The starting design is a 69-residue minibinder modelled against the endoribonuclease YbeY from an Actinomycetes bacterium.

Starting design: MLTPEQFEAFQRIVEKHIERAIRKGSNKEKAKEFAERFKKAKDNQDAYFAIFRELLKENPEVKVYAYRR

Target: MTIEVNNSSGQLVPSQEVTSLLTFAMSALKLNPECDLNVGFIDDDYMTELHIKWMDEPGSTDVLSFPMDMPEKPGEVVTLGDIMISPTFAAVQAKTAGHSSDHEIFILATHGLLHIIGYDHADPEEERIMFALQEKIVEEWKQAQ

A model of the two together, with the target as the first chain:
Amino acid sequence: MTIEVNNSSGQLVPSQEVTSLLTFAMSALKLNPECDLNVGFIDDDYMTELHIKWMDEPGSTDVLSFPMDMPEKPGEVVTLGDIMISPTFAAVQAKTAGHSSDHEIFILATHGLLHIIGYDHADPEEERIMFALQEKIVEEWKQAQ
Amino acid sequence: MLTPEQFEAFQRIVEKHIERAIRKGSNKEKAKEFAERFKKAKDNQDAYFAIFRELLKENPEVKVYAYRR
């Protein structure tokens, strides 16, 4: 019940900070804090298999989000879904982006949650809205620490 | 090939989707049929993934998102 974070990636990951971030994000998104959300940090081999199996796309990626239920009324408690993150892939992306691996992971976790609750970036306007929101959530969370 | 631990984790995700489809899906009987097929294949990755590919093909409402910057 709540946010569960598991790490089978073989890498050090900011599990407590991710739990704190997603708790903050759920409040900001007006989700009941009792909603269930699972986060898995996984190695690149497993991410590659998930990417192939679920999306029929070769290679690894940074995050996969698996939506389950959506609240149909305010305050409804549901199992939101699963977010799988490759910290190895995230570290490569963080280096390219010029920020820390932890910061990249924070962005990815928030991005995954936004997808679970129905945000998408299929067109440029949706992309702008979604990316602005994930930045805002991460920055506001950091300021509240 | 997934490790036994990875395969179990994969199965848990699939089981959540099947359970949801039985509870809320538009074709609950088909979801129950898939559940039985997955159960019979639980120890055989090749068979399991073949059933899984059929599941995805027949159920476009099952969604997974990847991030792209």
């Amino acid at each position: 019940m709540t946010i569960e974070v598991n790490n089978s990636s073989g890498q050090l990951v900011p599990s407590q900070e991710v739990t704190s971030l997603l708790t903050f994000a759920m409040s900001a998104l007006k989700l009941n804090p009792e909603c269930d959300l699972n986060v898995g940090f996984i190695d690149d081999d497993y991410m590659t298999e998930l990417h192939i199996k679920w999306m029929d796309e070769p290679g690894s990626t940074d995050v996969l989000s698996f939506p389950m239920d959506m609240p149909e009324k305010p305050g409804e408690v549901v199992t939101l879904g699963d977010i799988m993150i490759s910290p190895t892939f995230a570290a490569v992306q963080a280096k390219t982006a010029g920020h820390s691996s932890d910061h990249e992971i924070f962005i990815l976790a928030t991005h995954g949650l936004l997808h679970i609750i129905g945000y998408d970036h299929a067109d440029p306007e949706e992309e702008r809205i979604m990316f602005a929101l994930q930045e805002k959530i991460v920055e506001e969370w950091k300021q509240a620490q | 090939m997934l490790t036994p631990e990875q395969f179990e984790a994969f199965q848990r995700i699939v089981e959540k989707h099947i359970e949801r489809a039985i509870r809320k899906g538009s074709n609950k009987e088909k979801a129950k049929e898939f559940a039985e097929r997955f159960k019979k294949a639980k120890d055989n990755q090749d068979a399991y993934f073949a059933i899984f590919r059929e599941l995805l093909k027949e159920n476009p409402e099952v969604k997974v998102y990847a991030y792209r910057r």

Binder helix 1 runs from target Y46, past W54, to an acidic loop carrying D69 and E72. Binder helix 3 rests against target K53 and W54, while the binder's C-terminal loop pairs with the backbone of target S65 and extends toward H111 and F131. All structures and effects described here are predicted, and none comes from a binding measurement. Each round makes one or more replacements in the parent sequence, the best design so far, and is judged against it.

In round 1, L2V, near the binder's N terminus, is predicted to weaken binding. Leucine lies against target Y46 and E49. The variant cannot be placed reliably, so its contacts offer no explanation.

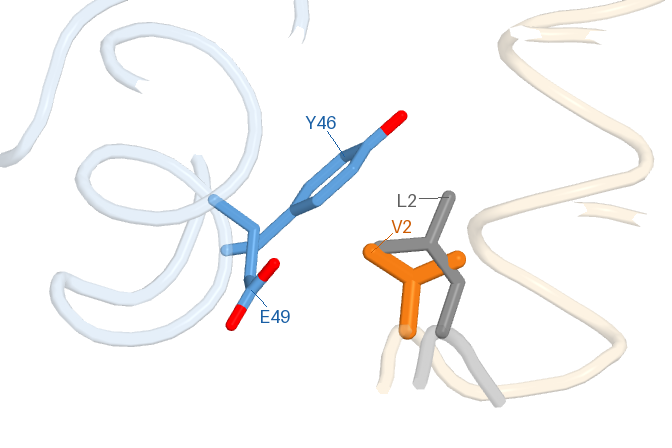
L2V beside target Y46 and E49, with the old side chain in gray, the new one in orange and target residues in blue. Only one of the repeated predictions is pictured each time, with dashes for its possible hydrogen bonds; the text goes by what most predictions agree on, which may be fewer bonds.

Round 2 makes V64A in the C-terminal loop, and predicted binding is improved. Valine contacts target W54, M55, L64 and F66, whereas alanine keeps only W54 and F66. The smaller side chain may let the loop settle more comfortably against these aromatic rings. V64A is carried forward.

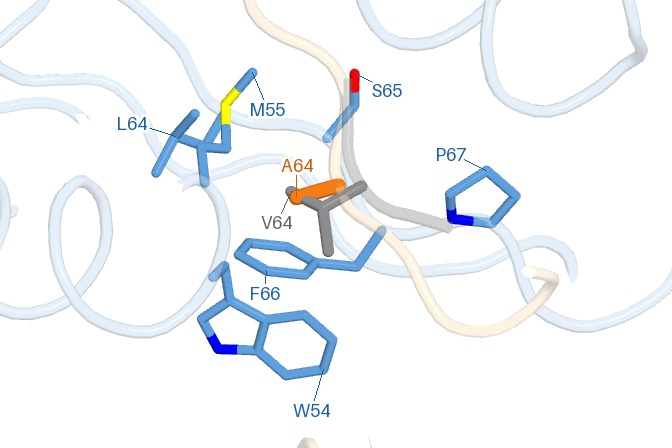
V64A with target W54, M55, L64 and F66.

K24A, in helix 1, greatly reduces predicted binding in round 3. Alanine loses the lysine's salt bridges to target D69 and E72, and binder Y67 loses contact with target V63. The acidic loop appears to favor a positive partner.

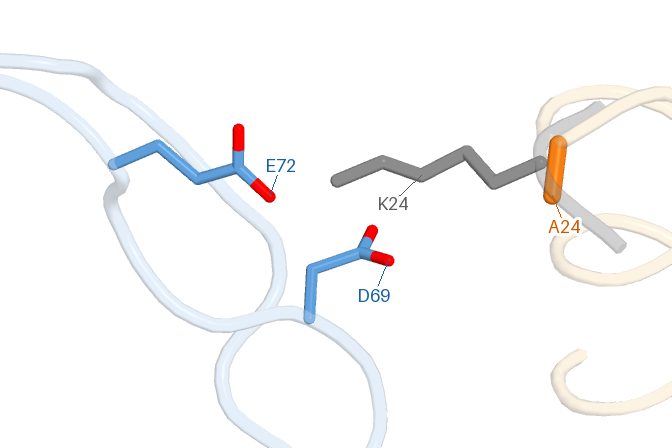
K24A with target D69 and E72.

In round 4, H17Q in helix 1 is predicted to strengthen binding greatly. Histidine rests against target W54 and M68. Glutamine keeps W54 and hydrogen-bonds to the backbone of target P67, which its flexible amide may be better placed to reach. The gain comes even though binder K16 and R20 lose salt bridges to target D82 and D69, respectively. H17Q joins V64A in the parent sequence.

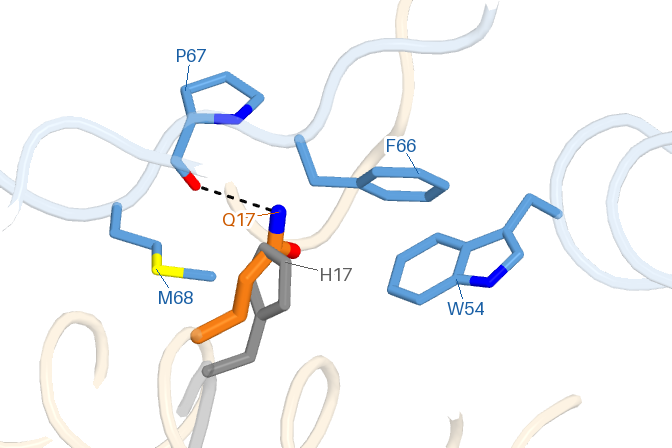
H17Q with target W54, P67 and M68.

Round 5 introduces A66K in the C-terminal loop, and predicted binding is essentially unchanged. Lysine preserves alanine's contacts with target M55 and H115, adding a hydrogen bond to H51 and a salt bridge to E57. Binder V14 and Q17, however, lose contact with target W54, which may offset these additions. The replacement is not kept.

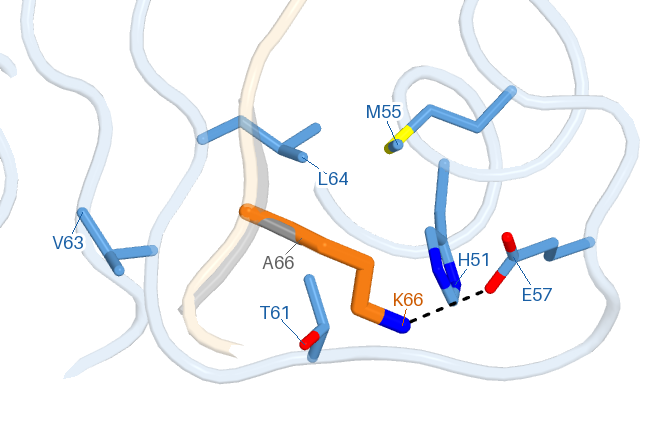
A66K with target H51, M55 and E57.

Y67I, in the same loop, is predicted to weaken binding in round 6. Tyrosine sits among target V63, I107, L108, H111 and F131, hydrogen-bonds to Q134, and makes backbone hydrogen bonds with H111 and H121. Isoleucine retains only the packing against V63 and H111, probably because it lacks the ring's reach and the hydroxyl.

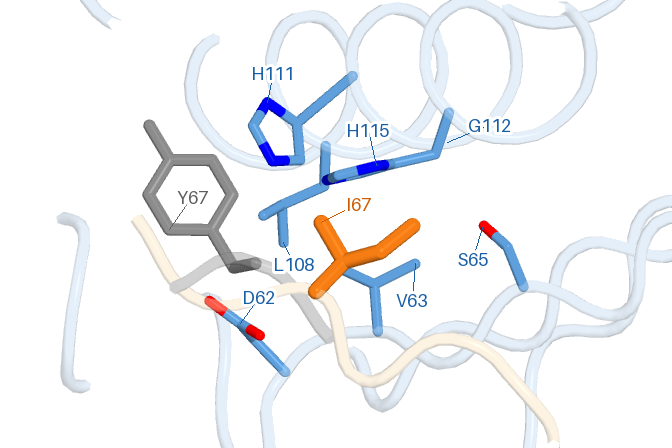
Y67I with target V63, L108 and H111.

Round 7 combines K63V/A64V/Y67T in the C-terminal loop, and predicted binding is sharply reduced. Binder position 63 loses its faint contacts around target W54 and P67, and the restored valine at 64 only grazes target F66 and P67. Threonine gives up the tyrosine's extensive packing and hydrogen bonds. Rounds 2 and 6 suggest costs at positions 64 and 67, but the shares cannot be separated here.

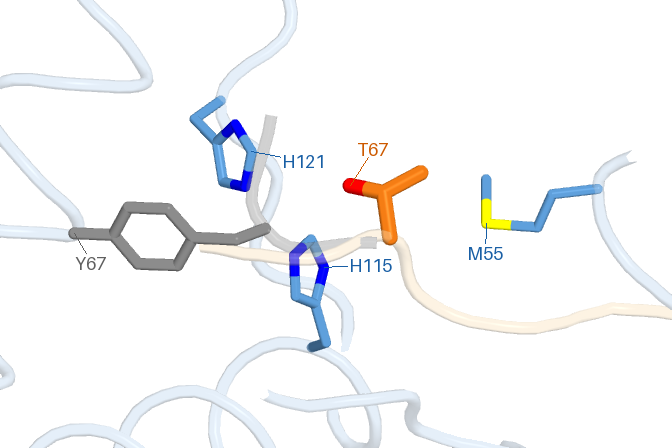
Y67T with target M55, H115 and H121, the old binder laid onto the new pose.

Round 8 repeats L2V, now alongside V64A/H17Q, and it is predicted to weaken binding substantially. Valine contacts target Y46 and E49 just as leucine does, so the local contacts do not explain the loss. Farther away, binder V14 and K24 lose packing against target W54 and E72, respectively, perhaps reflecting a shift of helix 1.

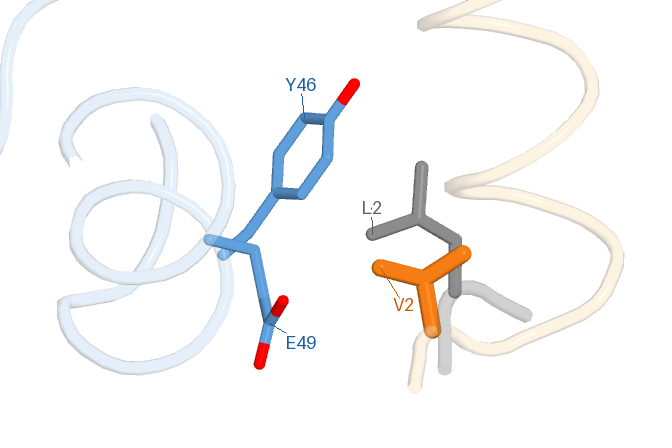
L2V with target Y46 and E49.

With K24R in round 9, predicted binding is reduced. Arginine maintains the salt bridges from helix 1 to target D69 and E72, but leans against D69 where lysine leans against E72. Taken with K24A, this suggests that side-chain shape matters here as well as charge.

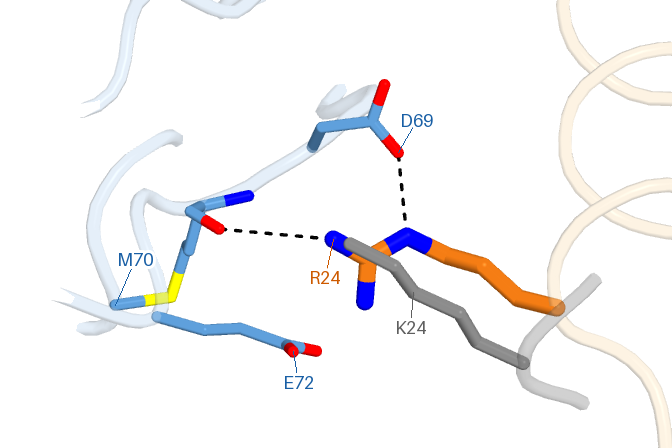
K24R with target D69, M70 and E72.

R69Y, at the binder's C terminus, is predicted to weaken binding greatly in round 10. In the parent sequence, arginine lies along target M55 and forms a salt bridge with E57. Tyrosine does neither and only brushes target D120 and H121. The missing positive charge is a likely cause.

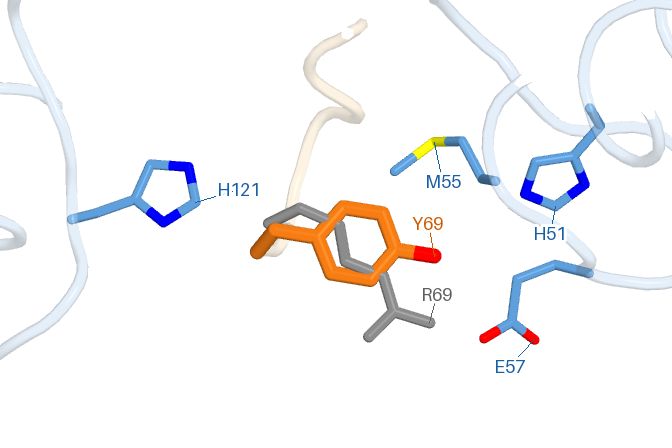
R69Y with target M55, E57 and H121.

Round 11 reverses a charge in the C-terminal loop with K63E, and predicted binding is much reduced. Lysine only skims target W54, S65, F66 and P67, and glutamate makes no lasting contact. Nearby, binder V62, A66 and Y67 lose contact with target W54, M55 and I107, respectively. A negative charge facing this acidic target may unsettle the loop as a whole.

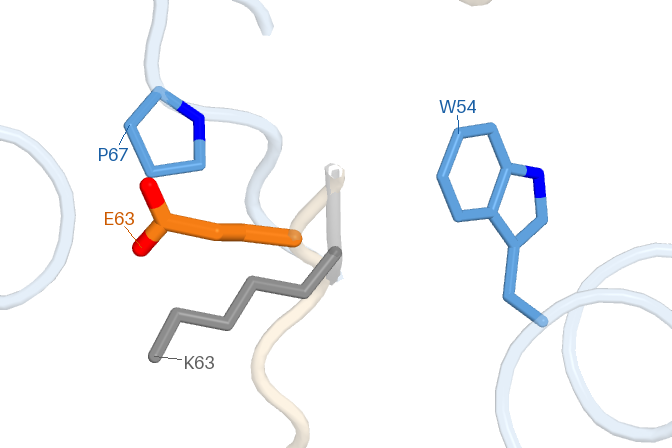
K63E with target W54 and P67.

In round 12, F10V/F52L/Y67I is predicted to weaken binding severely. Valine in helix 1 keeps target W54 but trades L50 and K53 for Y46. Leucine in helix 3 also keeps target W54 and loses K53, while isoleucine again reaches only target V63 and H111. The loss exceeds that of Y67I alone, suggesting that at least one of the phenylalanines contributes.

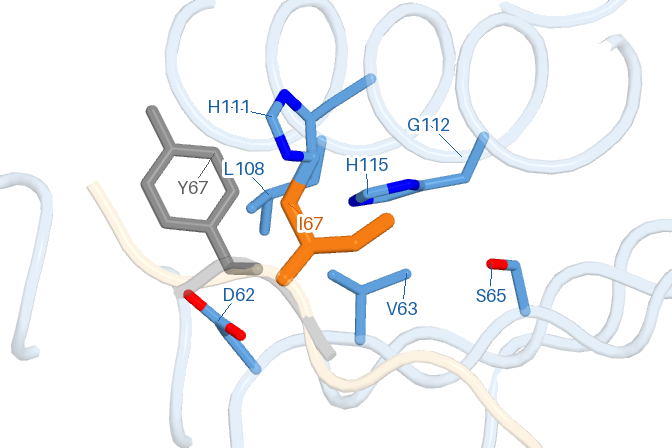
Y67I with target V63, L108, H111 and H115.

Q6I/K24A/A64T, spanning helix 1 and the C-terminal loop, greatly reduces predicted binding in round 13. In the parent sequence, Q6 engages target Y46, K24 engages target D69 and E72, and A64 meets target W54 and F66. The variant has no reliable placement for comparison. K24A is already costly alone in round 3, and threonine restores a valine-like branch at 64, but neither effect is isolated here.

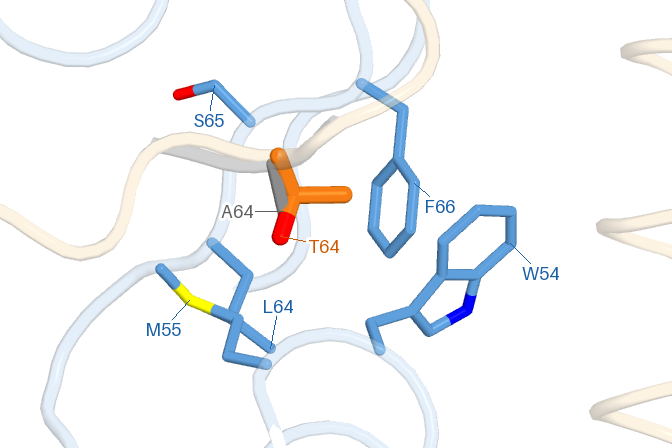
A64T with target W54, M55 and F66.

Round 14 places F49H in helix 3, which is predicted to weaken binding. Either ring lies against target K53, though the more polar histidine may cover the lysine's hydrocarbon stem less well. Binder Y67 also loses its hydrogen bond to target Q134.

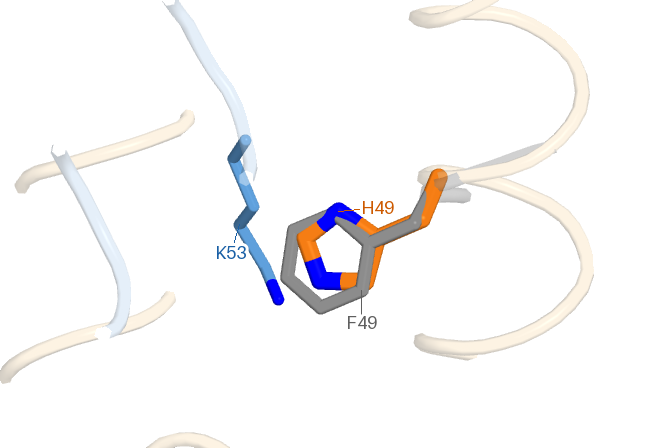
F49H with target K53.

For Q6M in round 15, predicted binding is reduced. Methionine keeps this part of helix 1 against target Y46 but loses the backbone hydrogen bond to it. Binder F10 gains such a bond to Y46, while binder Y67 loses its backbone bond to target H111, so the contacts give no clear explanation.

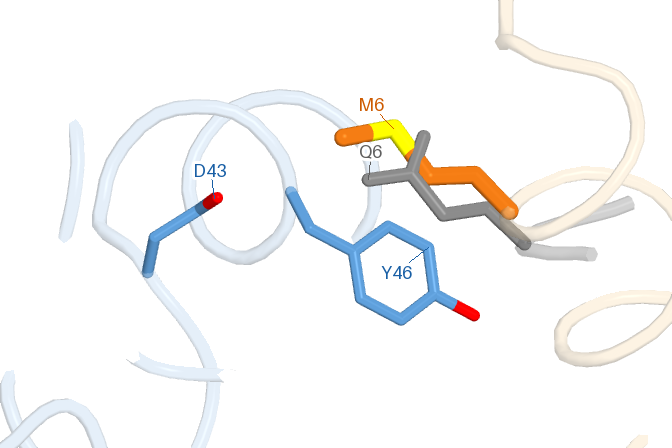
Q6M with target D43 and Y46.

In round 16, Y65H in the C-terminal loop is predicted to weaken binding markedly. Histidine preserves the backbone pairing with target S65 and the contacts with P67 and H115. Binder Y67, however, loses its backbone hydrogen bonds to target H111 and H121. The larger ring at 65 may help position the neighboring loop residues.

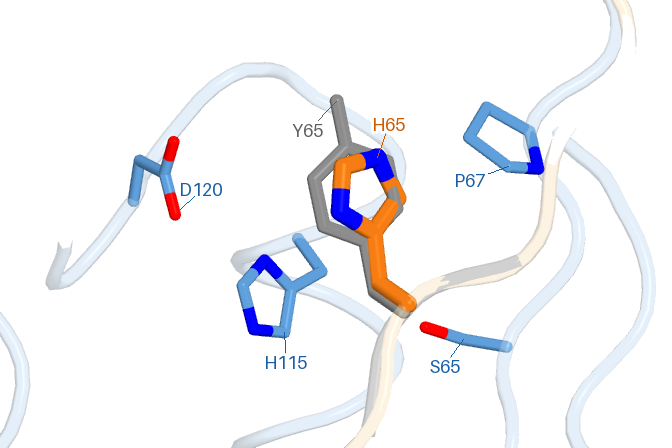
Y65H with target S65, P67 and H115.

Round 17 combines A9E/R20T/A66K, and predicted binding is improved. In helix 1, A9 scarcely reaches target Y46, whereas glutamate hydrogen-bonds to it and lies against both Y46 and M84, despite the nearby negative charge of target D82. Threonine keeps the arginine's hydrogen bond to the backbone of target M68 but loses the packing there. Lysine again engages target H51, M55 and E57, and binder R69 gains salt bridges to target D62 and E104. Binder Y67 loses the same backbone bonds as in round 16, so they appear dispensable in this setting. Because A66K alone is neutral, the gain probably involves the other replacements or their combination. All three are kept.

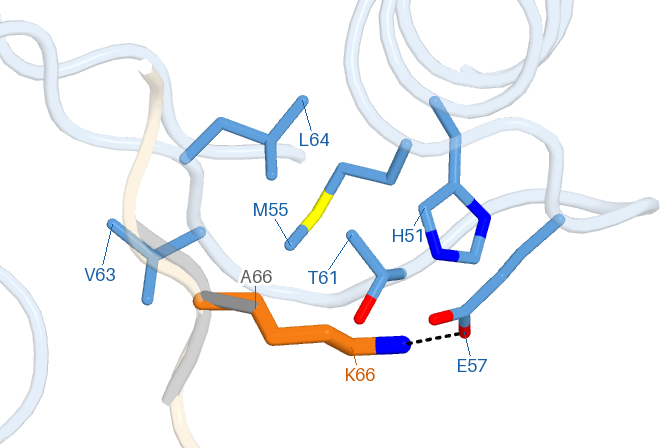
A66K with target H51, M55 and E57.

The best design overall carries A9E/H17Q/R20T/V64A/A66K. Its predicted binding is greatly improved over the starting design, and its interface is modelled with confidence.

Final design: MLTPEQFEEFQRIVEKQIETAIRKGSNKEKAKEFAERFKKAKDNQDAYFAIFRELLKENPEVKAYKYRR

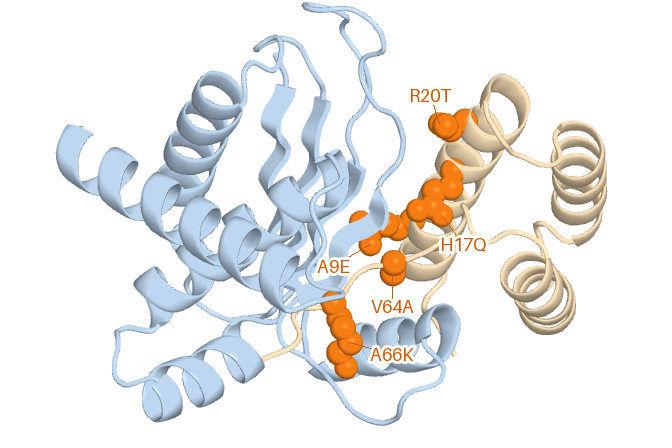
The whole final complex, with the target in pale blue, the binder in pale orange and side chains that differ from the start as orange spheres.

The predictions favor a binder that surrounds target W54 and its neighbors with nonpolar side chains, here binder F10, I13, V14, F49, F52, L56 and V62. Beside this patch, binder position 17 favors a glutamine that can bond to the target backbone, and position 64 favors alanine over valine. The C-terminal loop does best with tyrosines at 65 and 67, the first against target P67 and H115 and the second reaching L108, H111, F131 and Q134. The target's acidic patches favor lysine at binder position 24 and arginine at 69. Near target Y46, binder L2 and Q6 are preferred, while binder E9, T20 and K66 are supported only as a set.

The predictions argue against swapping binder F49, Y65 or Y67 for smaller side chains, removing the positive charge at 24 or 69, or placing an acid at 63. Even conservative replacements such as L2V and K24R are predicted to weaken binding, so keeping the same contact partners is no assurance of an equally good fit.